# Nanobody variants against DCC-interacting protein 13-beta

The target is the PID domain of rat DCC-interacting protein 13-beta.

Target sequence: SLLQQMFIVRFLGSMAVKTDSTTEVIYEAMRQVLAARAIHNIFRTTESHLMVTSQTLRLIDPQTQVSRACFELTSVTQFAAHQENKRLVGFVIRVPESTGEESLSTYIFESNSEGEKICYAINLGKEIIEVQKDPEALARLMLSVPLTND

Starting nanobody, numbered sequentially along the chain: EVQLVESGGGVVQPGGSLRLSCAASGFTVSDANMYWYRQAAGIERELIASIFIDGSTAYVDSVKGRFTISRDNSENTMYLQMNSLRAEDTGLYYCTARVPRVTDSGLLVYERYWGQGTLVTVSS

Predicted complex (target, then binder):
Amino acid sequence: SLLQQMFIVRFLGSMAVKTDSTTEVIYEAMRQVLAARAIHNIFRTTESHLMVTSQTLRLIDPQTQVSRACFELTSVTQFAAHQENKRLVGFVIRVPESTGEESLSTYIFESNSEGEKICYAINLGKEIIEVQKDPEALARLMLSVPLTND
Amino acid sequence: EVQLVESGGGVVQPGGSLRLSCAASGFTVSDANMYWYRQAAGIERELIASIFIDGSTAYVDSVKGRFTISRDNSENTMYLQMNSLRAEDTGLYYCTARVPRVTDSGLLVYERYWGQGTLVTVSS
């Protein structure tokens, strides 16, 4: 029915951010997360399967198949891949807090050099959301989606 | 720098025609899916027409048969030909695209760009 593309990723870290008005917060988070890992000699990573759909970003434990995290795609307000280090990808999640305020967190992952493909998939999911009220536009967009084989 | 600039709006009588233009710079119009939205006073923007990278098009029911979306790669411009205009077509018309680009810090991002809009008024 909807976009389903899966990628192998390894979580590097996250940090709270004050704004999602620029992708610079992702670049800064990449820098700070990597620096913190180097300073504290943190070499271990946790592998997940990242499932990108038109509705969600879902992180799945590859051994148990249990969802570790699930974010609505509309809550992903920024996303970016590092141009030179193709392993690095990040996104910003906007989440309502129990106090009625919203919080912003940037999540940083490494991939098997598929950062650009991950961002392409997220963008395609957002375009699907944009056109979903127009059945003709949705149908034509879905014809342009590559067949998924993982 | 990516930029979208609409033009061609104006005042027209019911039954009349207008052609809107969306001039693009910073990317090639055939390399992105592109859309026309309109916004009537007090209402959220609504998608009305789409043109996809492969050249196929789609329209919402309220404009189908009356509006034609197209593009001209040599002018790097998307168009909306509006025929048989009605009072309910009055509104601000925007073009939009999501375009990949690389930031100064070296991130590949997809950013949504909007034009500033062009006003269409259908009245006697």
């Amino acid at each position: 029915s909807l976009l389903q593309q899966m990628f192998i990723v390894r979580f590097l870290g996250s940090m709270a951010v004050k704004t999602d008005s620029t992708t610079e917060v992702i670049y800064e988070a990449m820098r700070q997360v990597l620096a913190a890992r180097a300073i504290h000699n943190i070499f271990r990573t946790t592998e997940s399967h990242l499932m990108v759909t038109s509705q969600t970003l879902r992180l799945i434990d590859p051994q148990t198949q249990v969802s570790r995290a699930c974010f609505e795609l509309t809550s992903v307000t920024q996303f970016a891949a590092h141009q030179e280090n193709k392993r690095l990808v990040g996104f910003v999640i906007r989440v309502p807090e129990s106090t009625g305020e919203e919080s912003l967190s940037t999540y940083i992952f490494e991939s098997n050099s598929e950062g650009e493909k991950i961002c392409y998939a997220i963008n395609l999911g957002k375009e699907i959301i944009e056109v979903q009220k127009d059945p003709e536009a949705l149908a034509r967009l879905m014809l342009s989606v590559p067949l998924t084989n993982d | 720098e990516v930029q979208l600039v609409e033009s061609g709006g104006g005042v027209v009588q019911p039954g009349g025609s207008l052609r809107l233009s969306c001039a693009a710079s910073g990317f090639t119009v055939s390399d992105a899916n592109m859309y026309w939205y309109r916004q009537a006073a007090g209402i959220e923007r609504e998608l009305i027409a789409s043109i996809f990278i492969d050249g196929s098009t789609a329209y919402v029911d309220s404009v189908k048969g009356r509006f034609t979306i197209s593009r001209d790669n040599s002018e790097n411009t998307m168009y909306l030909q509006m025929n048989s205009l009605r009072a309910e077509d009055t509104g601000l018309y925007y073009c939009t695209a999501r375009v990949p680009r690389v930031t100064d810090s070296g991130l590949l991002v997809y950013e949504r760009y909007w034009g500033q809009g062009t006003l269409v008024t259908v009245s006697s």

Every structure and binding outcome here is a computational prediction, not an experimental measurement.

## Y110L

Is Y110L affinity-enhancing, affinity-reducing or affinity-neutral?

Prediction: Strongly affinity-reducing.

Y110, in the binder's CDR3 loop, rests against target residues F79, C119, Y120 and N123. Leucine reaches all four, but hydrogen bonds to the target's E127 and R140 disappear elsewhere. Its shape may fit less well, though the contacts alone don't explain so large a drop.

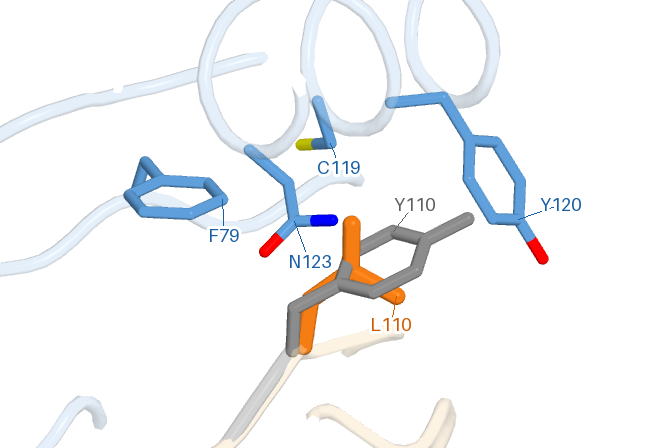
Y110L is shown with target F79, C119, Y120 and N123, with the old side chain gray, the new one orange and target residues blue. Throughout, dashed lines are the polar contacts of just the one model drawn; the text follows the consensus of the predictions, so the two can differ.

## R112Q

Is binding gained or reduced with R112Q?

Prediction: Neither; it's about the same.

R112 in CDR3 forms a salt bridge with the target's E130. Glutamine makes a hydrogen bond instead, suggesting that a neutral polar partner is enough here.

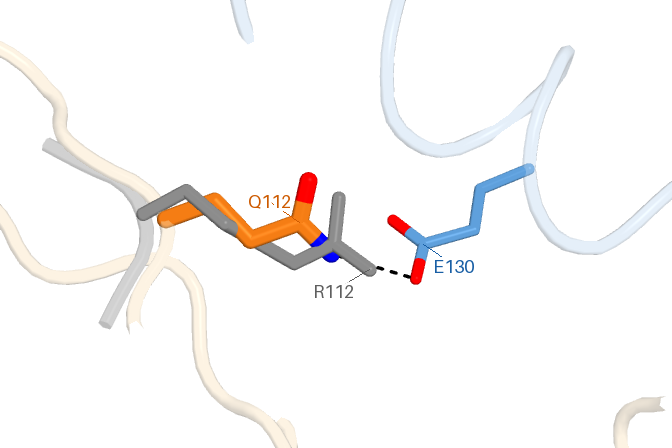
R112Q is shown beside target E130.

## Y110S

Can the Y110S variant out-bind the starting design?

Prediction: No, it falls short.

Serine still touches the target's F79 and hydrogen-bonds to N123, but loses C119 and Y120. It is probably too small to cover this largely hydrophobic patch.

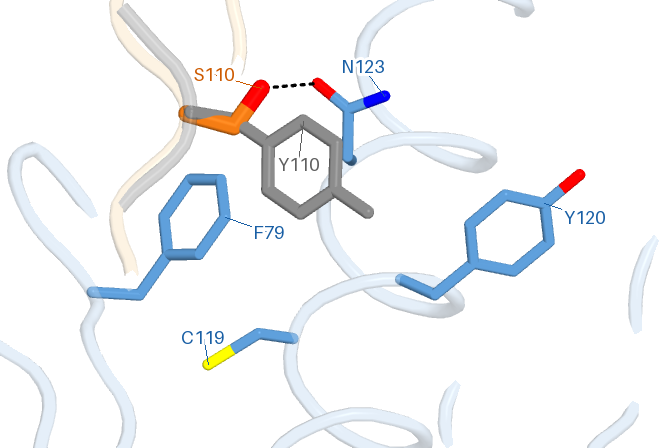
Y110S is shown with target F79, C119, Y120 and N123.

## A58P and S105Y

Do A58P and S105Y together enhance affinity, reduce it or leave it alone?

Prediction: The pair is affinity-neutral.

In CDR2, proline keeps alanine's contacts with target E136 and A137. In CDR3, tyrosine stays against target E24 and Y27 and adds hydrogen bonds to T22 and T23. CDR2's backbone hydrogen bonds to target E136 and R140 disappear, so gains and losses may cancel.

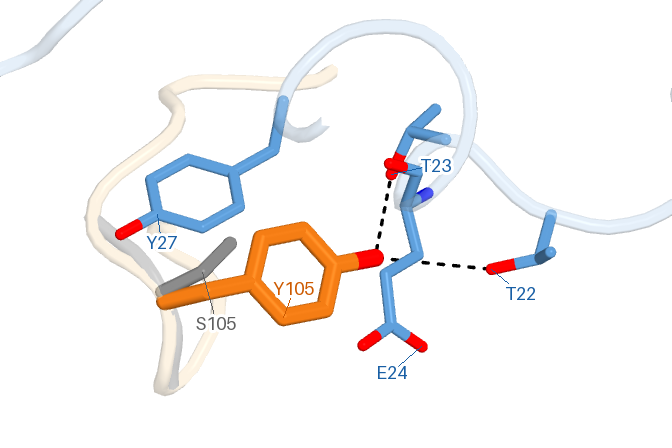
S105Y is shown with target T22, T23, E24 and Y27.

## Y35K

Is binding gained or reduced with Y35K?

Prediction: Reduced.

Y35 in CDR1 lies against the target's E130 and V131. Lysine trades that packing for salt bridges to E127 and E130, while the binder's N33 and Y37 lose their hydrogen bonds to those glutamates. Complementary charge apparently cannot repay what it displaces.

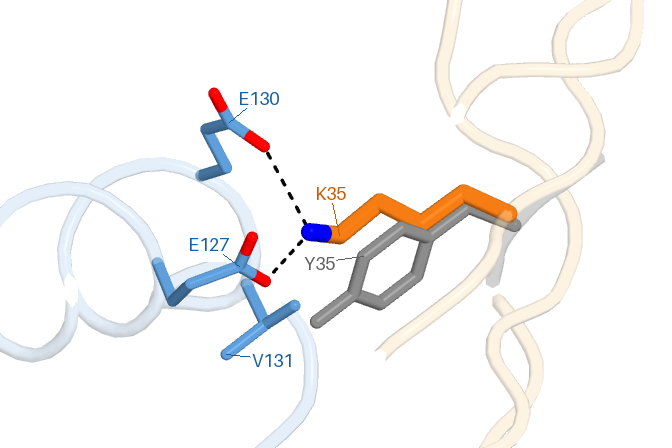
Y35K is shown with target E127, E130 and V131.

## T57R

Can the T57R variant out-bind the starting design?

Prediction: No, it ties.

The backbone of T57 in CDR2 hydrogen-bonds to the target's R140. Arginine finds no lasting partner, but the binder's neighboring S56 picks up a bond to R140, which may compensate.

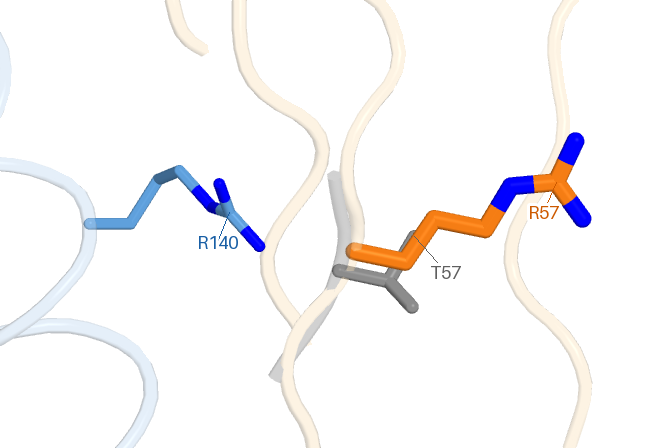
T57R is shown near target R140.

## G106T and Y110L

Is combining G106T with Y110L affinity-enhancing, affinity-reducing or affinity-neutral?

Prediction: Affinity-reducing.

In CDR3, threonine preserves glycine's backbone hydrogen bond to target Q83, and leucine keeps tyrosine's partners. Y110L is the likelier cause, since it also hurts alone.

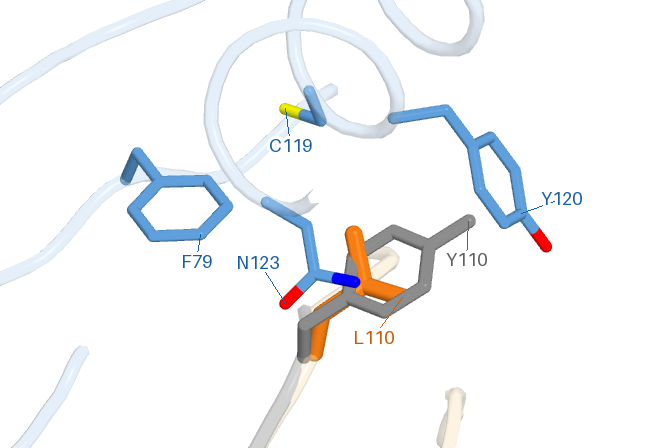
Y110L is shown with target F79, C119, Y120 and N123.

## L108F

Is binding gained or reduced with L108F?

Prediction: Gained, slightly.

L108 in CDR3 pairs its backbone with A81 on a target strand and touches E116 on a target helix. Phenylalanine keeps both interactions and adds packing against A81 and C119, so its broader ring seems to fill this space better. L108F is carried forward.

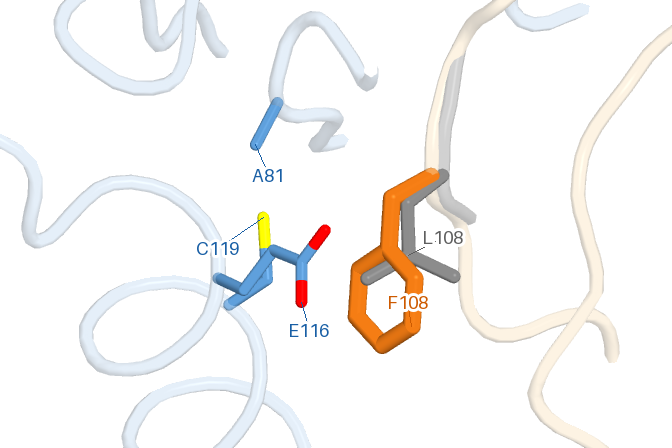
L108F is shown with target A81, E116 and C119.

## V102T and R112K

Can a variant with V102T and R112K out-bind the best design so far?

Prediction: No, it ties.

Both CDR3 mutations are modest. Threonine retains valine's contact with target Q83 and adds a hydrogen bond, while lysine maintains the salt bridge to target E130. The new bond may merely replace one to water.

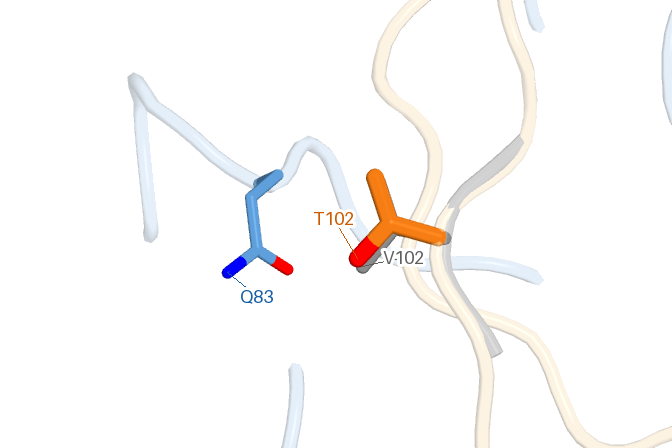
V102T is shown beside target Q83.

## R112K

Is R112K alone affinity-enhancing, affinity-reducing or affinity-neutral?

Prediction: Affinity-neutral.

Lysine pairs with the target's E130 as arginine does, although the binder's Y37 loses its hydrogen bond there. Together with R112Q, this suggests that several long polar side chains can serve.

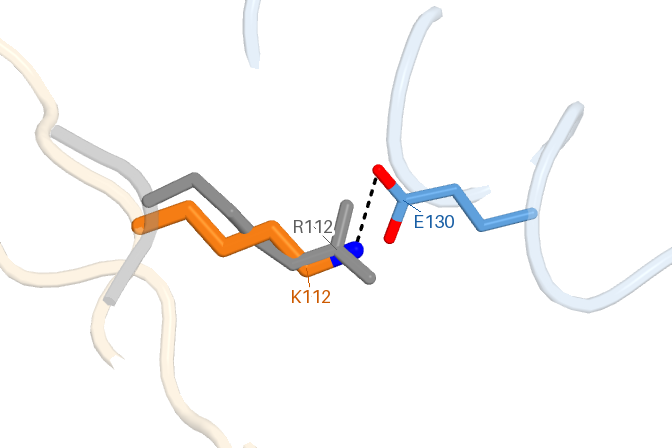
R112K is shown beside target E130.

## V102I

Is binding gained or reduced with V102I?

Prediction: Neither; it's essentially unchanged.

Isoleucine leans on the target's Q83 just as valine does, and its extra carbon reaches no new partner.

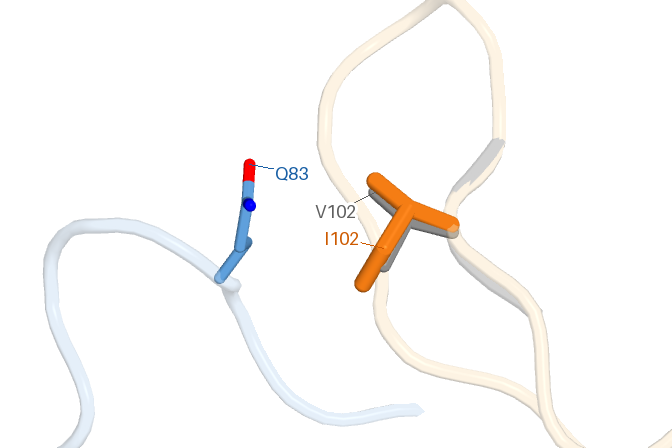
V102I is shown beside target Q83.

## I53N

Can the I53N variant out-bind the best design so far?

Prediction: No, they come out about level.

I53 in CDR2 has no consistent contact with the target, and asparagine only grazes the target's S144. The position appears to lie at the interface's rim.

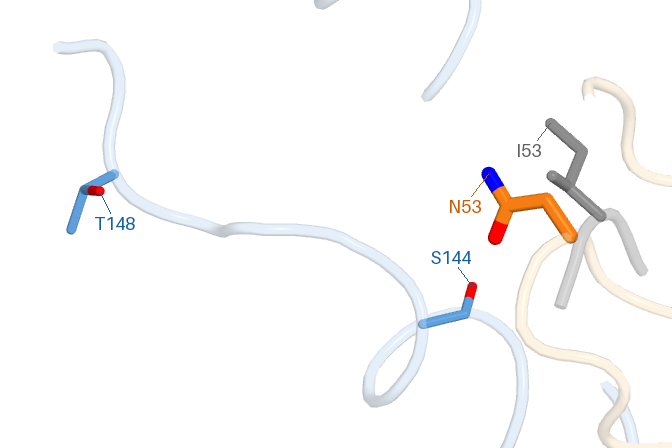
I53N is shown near target S144 and T148.

## V109W

Does V109W enhance affinity, reduce it or leave it alone?

Prediction: It reduces affinity.

V109 in CDR3 sits against target T23 and A80. Tryptophan reaches only the same pair, while the binder's neighboring F108 loses its packing against target A81. The bulky ring may disturb how the loop sits along the strand.

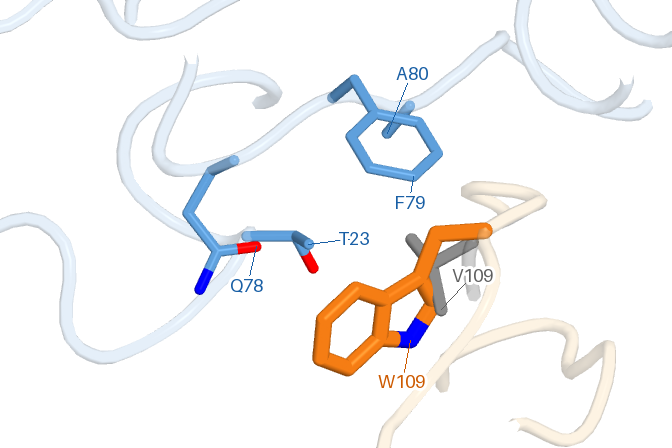
V109W is shown with target T23, Q78, F79 and A80.

## I53T and Y110I

Is binding gained or reduced with I53T plus Y110I?

Prediction: Gained.

Threonine only brushes target S144. Isoleucine gives up target F79 but keeps C119, Y120 and N123, and the binder's F108 now reaches Y120 too.

Isoleucine branches closer to the backbone than leucine and may fit better beside F108, which the earlier variants at 110 lack. Neither mutation is tested alone, however, so the credit belongs to the pair. Both are carried forward.

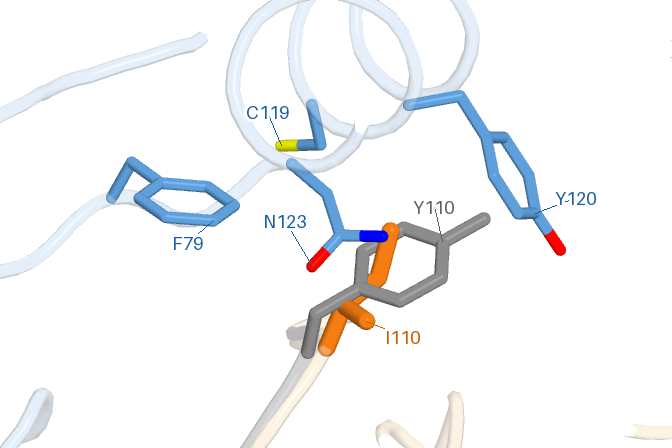
Y110I is shown with target F79, C119, Y120 and N123.

## V102T and R112K, alongside T53 and I110

Can V102T with R112K out-bind the updated design?

Prediction: No, it's another tie.

Threonine touches target Q83, this time without a hydrogen bond, and lysine preserves the salt bridge to target E130. The rest of the interface keeps its contacts.

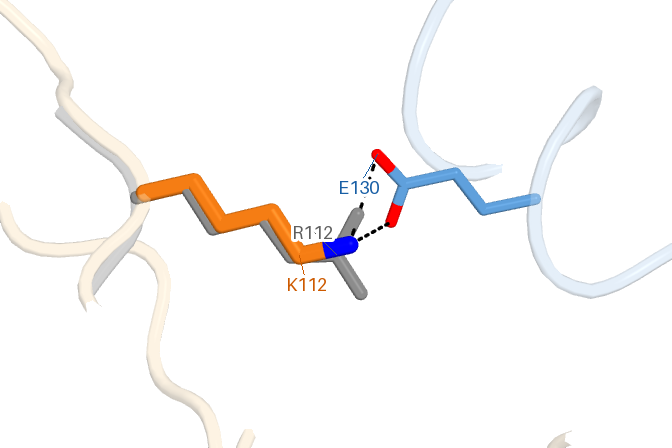
R112K is shown beside target E130.

## R98Y

Is R98Y affinity-enhancing, affinity-reducing or affinity-neutral?

Prediction: Slightly affinity-enhancing.

In the best design so far, R98 in CDR3 hydrogen-bonds to target N123, touches E127 and forms a salt bridge with E130. Tyrosine keeps only the E127 contact, but the binder's Y37 regains its hydrogen bond to E130, and R112 adds packing there. Removing arginine may ease competition for that glutamate. R98Y is carried forward.

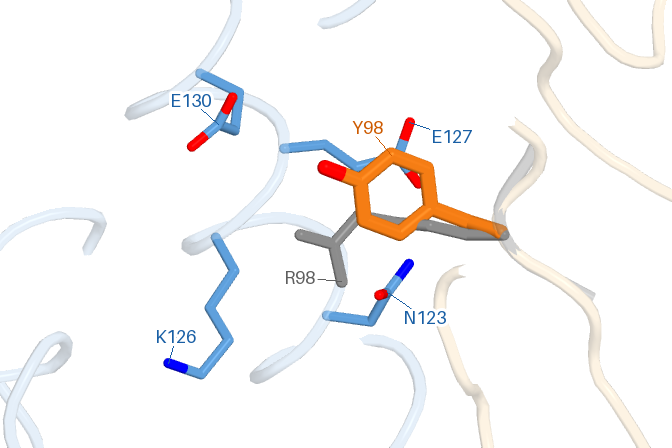
R98Y is shown with target N123, K126, E127 and E130.

## V102I, alongside Y98

Is binding gained or reduced with V102I in this setting?

Prediction: Reduced.

Isoleucine again keeps valine's contact with target Q83, while the binder's T57 loses its backbone hydrogen bond to target R140. Nothing in the local contacts explains why a previously neutral mutation now hurts.

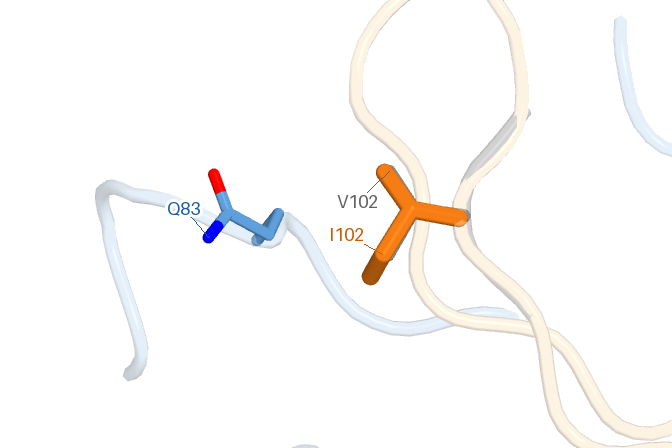
V102I is shown beside target Q83.

## V102Y

Can the V102Y variant out-bind the best design so far?

Prediction: No, it ties.

Tyrosine retains target Q83 and extends to E116, adding packing and a hydrogen bond. The cost of stripping water from that glutamate may offset the new contacts.

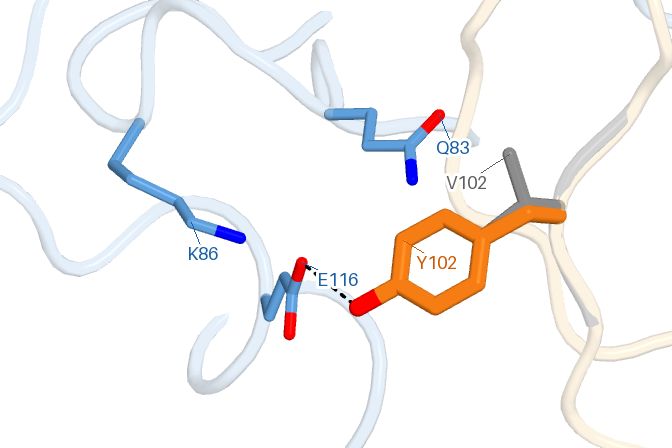
V102Y is shown with target Q83, K86 and E116.

## F108H and V109L

Is combining F108H with V109L affinity-enhancing, affinity-reducing or affinity-neutral?

Prediction: Strongly affinity-reducing.

F108 and V109 together cover target T23, A80, A81, E116, C119 and Y120. The variant cannot be placed reliably on the target, so its contacts are unknown. A more polar ring beside a longer side chain may unseat CDR3, but their effects cannot be separated.

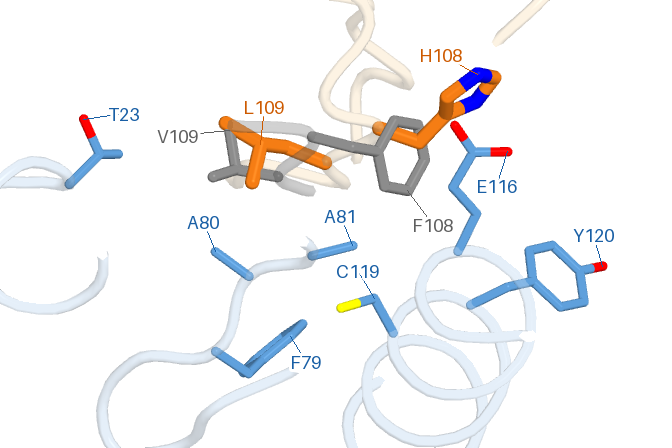
F108H and V109L are shown with target T23, F79, A80, A81, E116, C119 and Y120.

## L108F, I53T, Y110I and R98Y together

The best design overall carries these four mutations. It is predicted to bind far better than the start, with a confidently modelled interface.

Final sequence: EVQLVESGGGVVQPGGSLRLSCAASGFTVSDANMYWYRQAAGIERELIASIFTDGSTAYVDSVKGRFTISRDNSENTMYLQMNSLRAEDTGLYYCTAYVPRVTDSGLFVIERYWGQGTLVTVSS

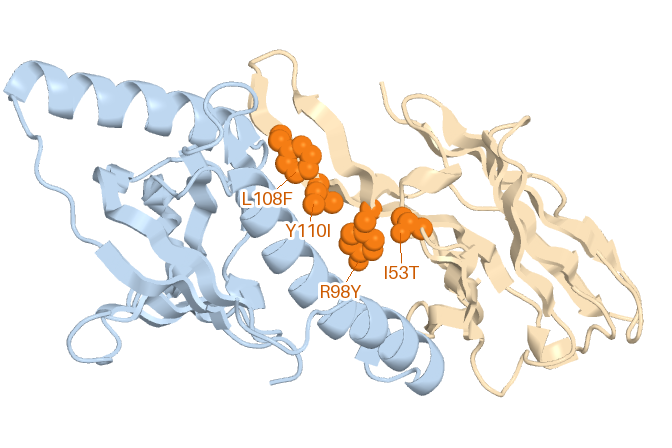
The final complex is shown with the target pale blue, the binder pale orange and the side chains from I53T, R98Y, L108F and Y110I as orange spheres.

## What this target wants from a binder

The predictions favor a hydrophobic stretch at binder positions 107 to 110, held by backbone hydrogen bonds from 106 and 108 to the target's Q83 and A81. Beside the unvaried L107, they slightly prefer phenylalanine to leucine at 108, and favor compact valine at 109. At 110, isoleucine does best, though it is seen only alongside T53 and F108.

Around the target's E127, E130 and V131, they favor tyrosine over lysine at binder position 35 and, narrowly, over arginine at 98. Position 112 accepts arginine, lysine or glutamine. Farther along, the binder's F52 packs against target A137, R140 and L141, and its K64 pairs with E136, though neither is varied.

The changes to avoid, by these predictions, are leucine or serine at 110, tryptophan at 109, lysine at 35, F108H with V109L and, in the final design, isoleucine at 102. Variants adding hydrogen bonds at 102 or 105 bring no predicted gain, so a well-fitting hydrophobic CDR3 appears to matter more than extra polar contacts.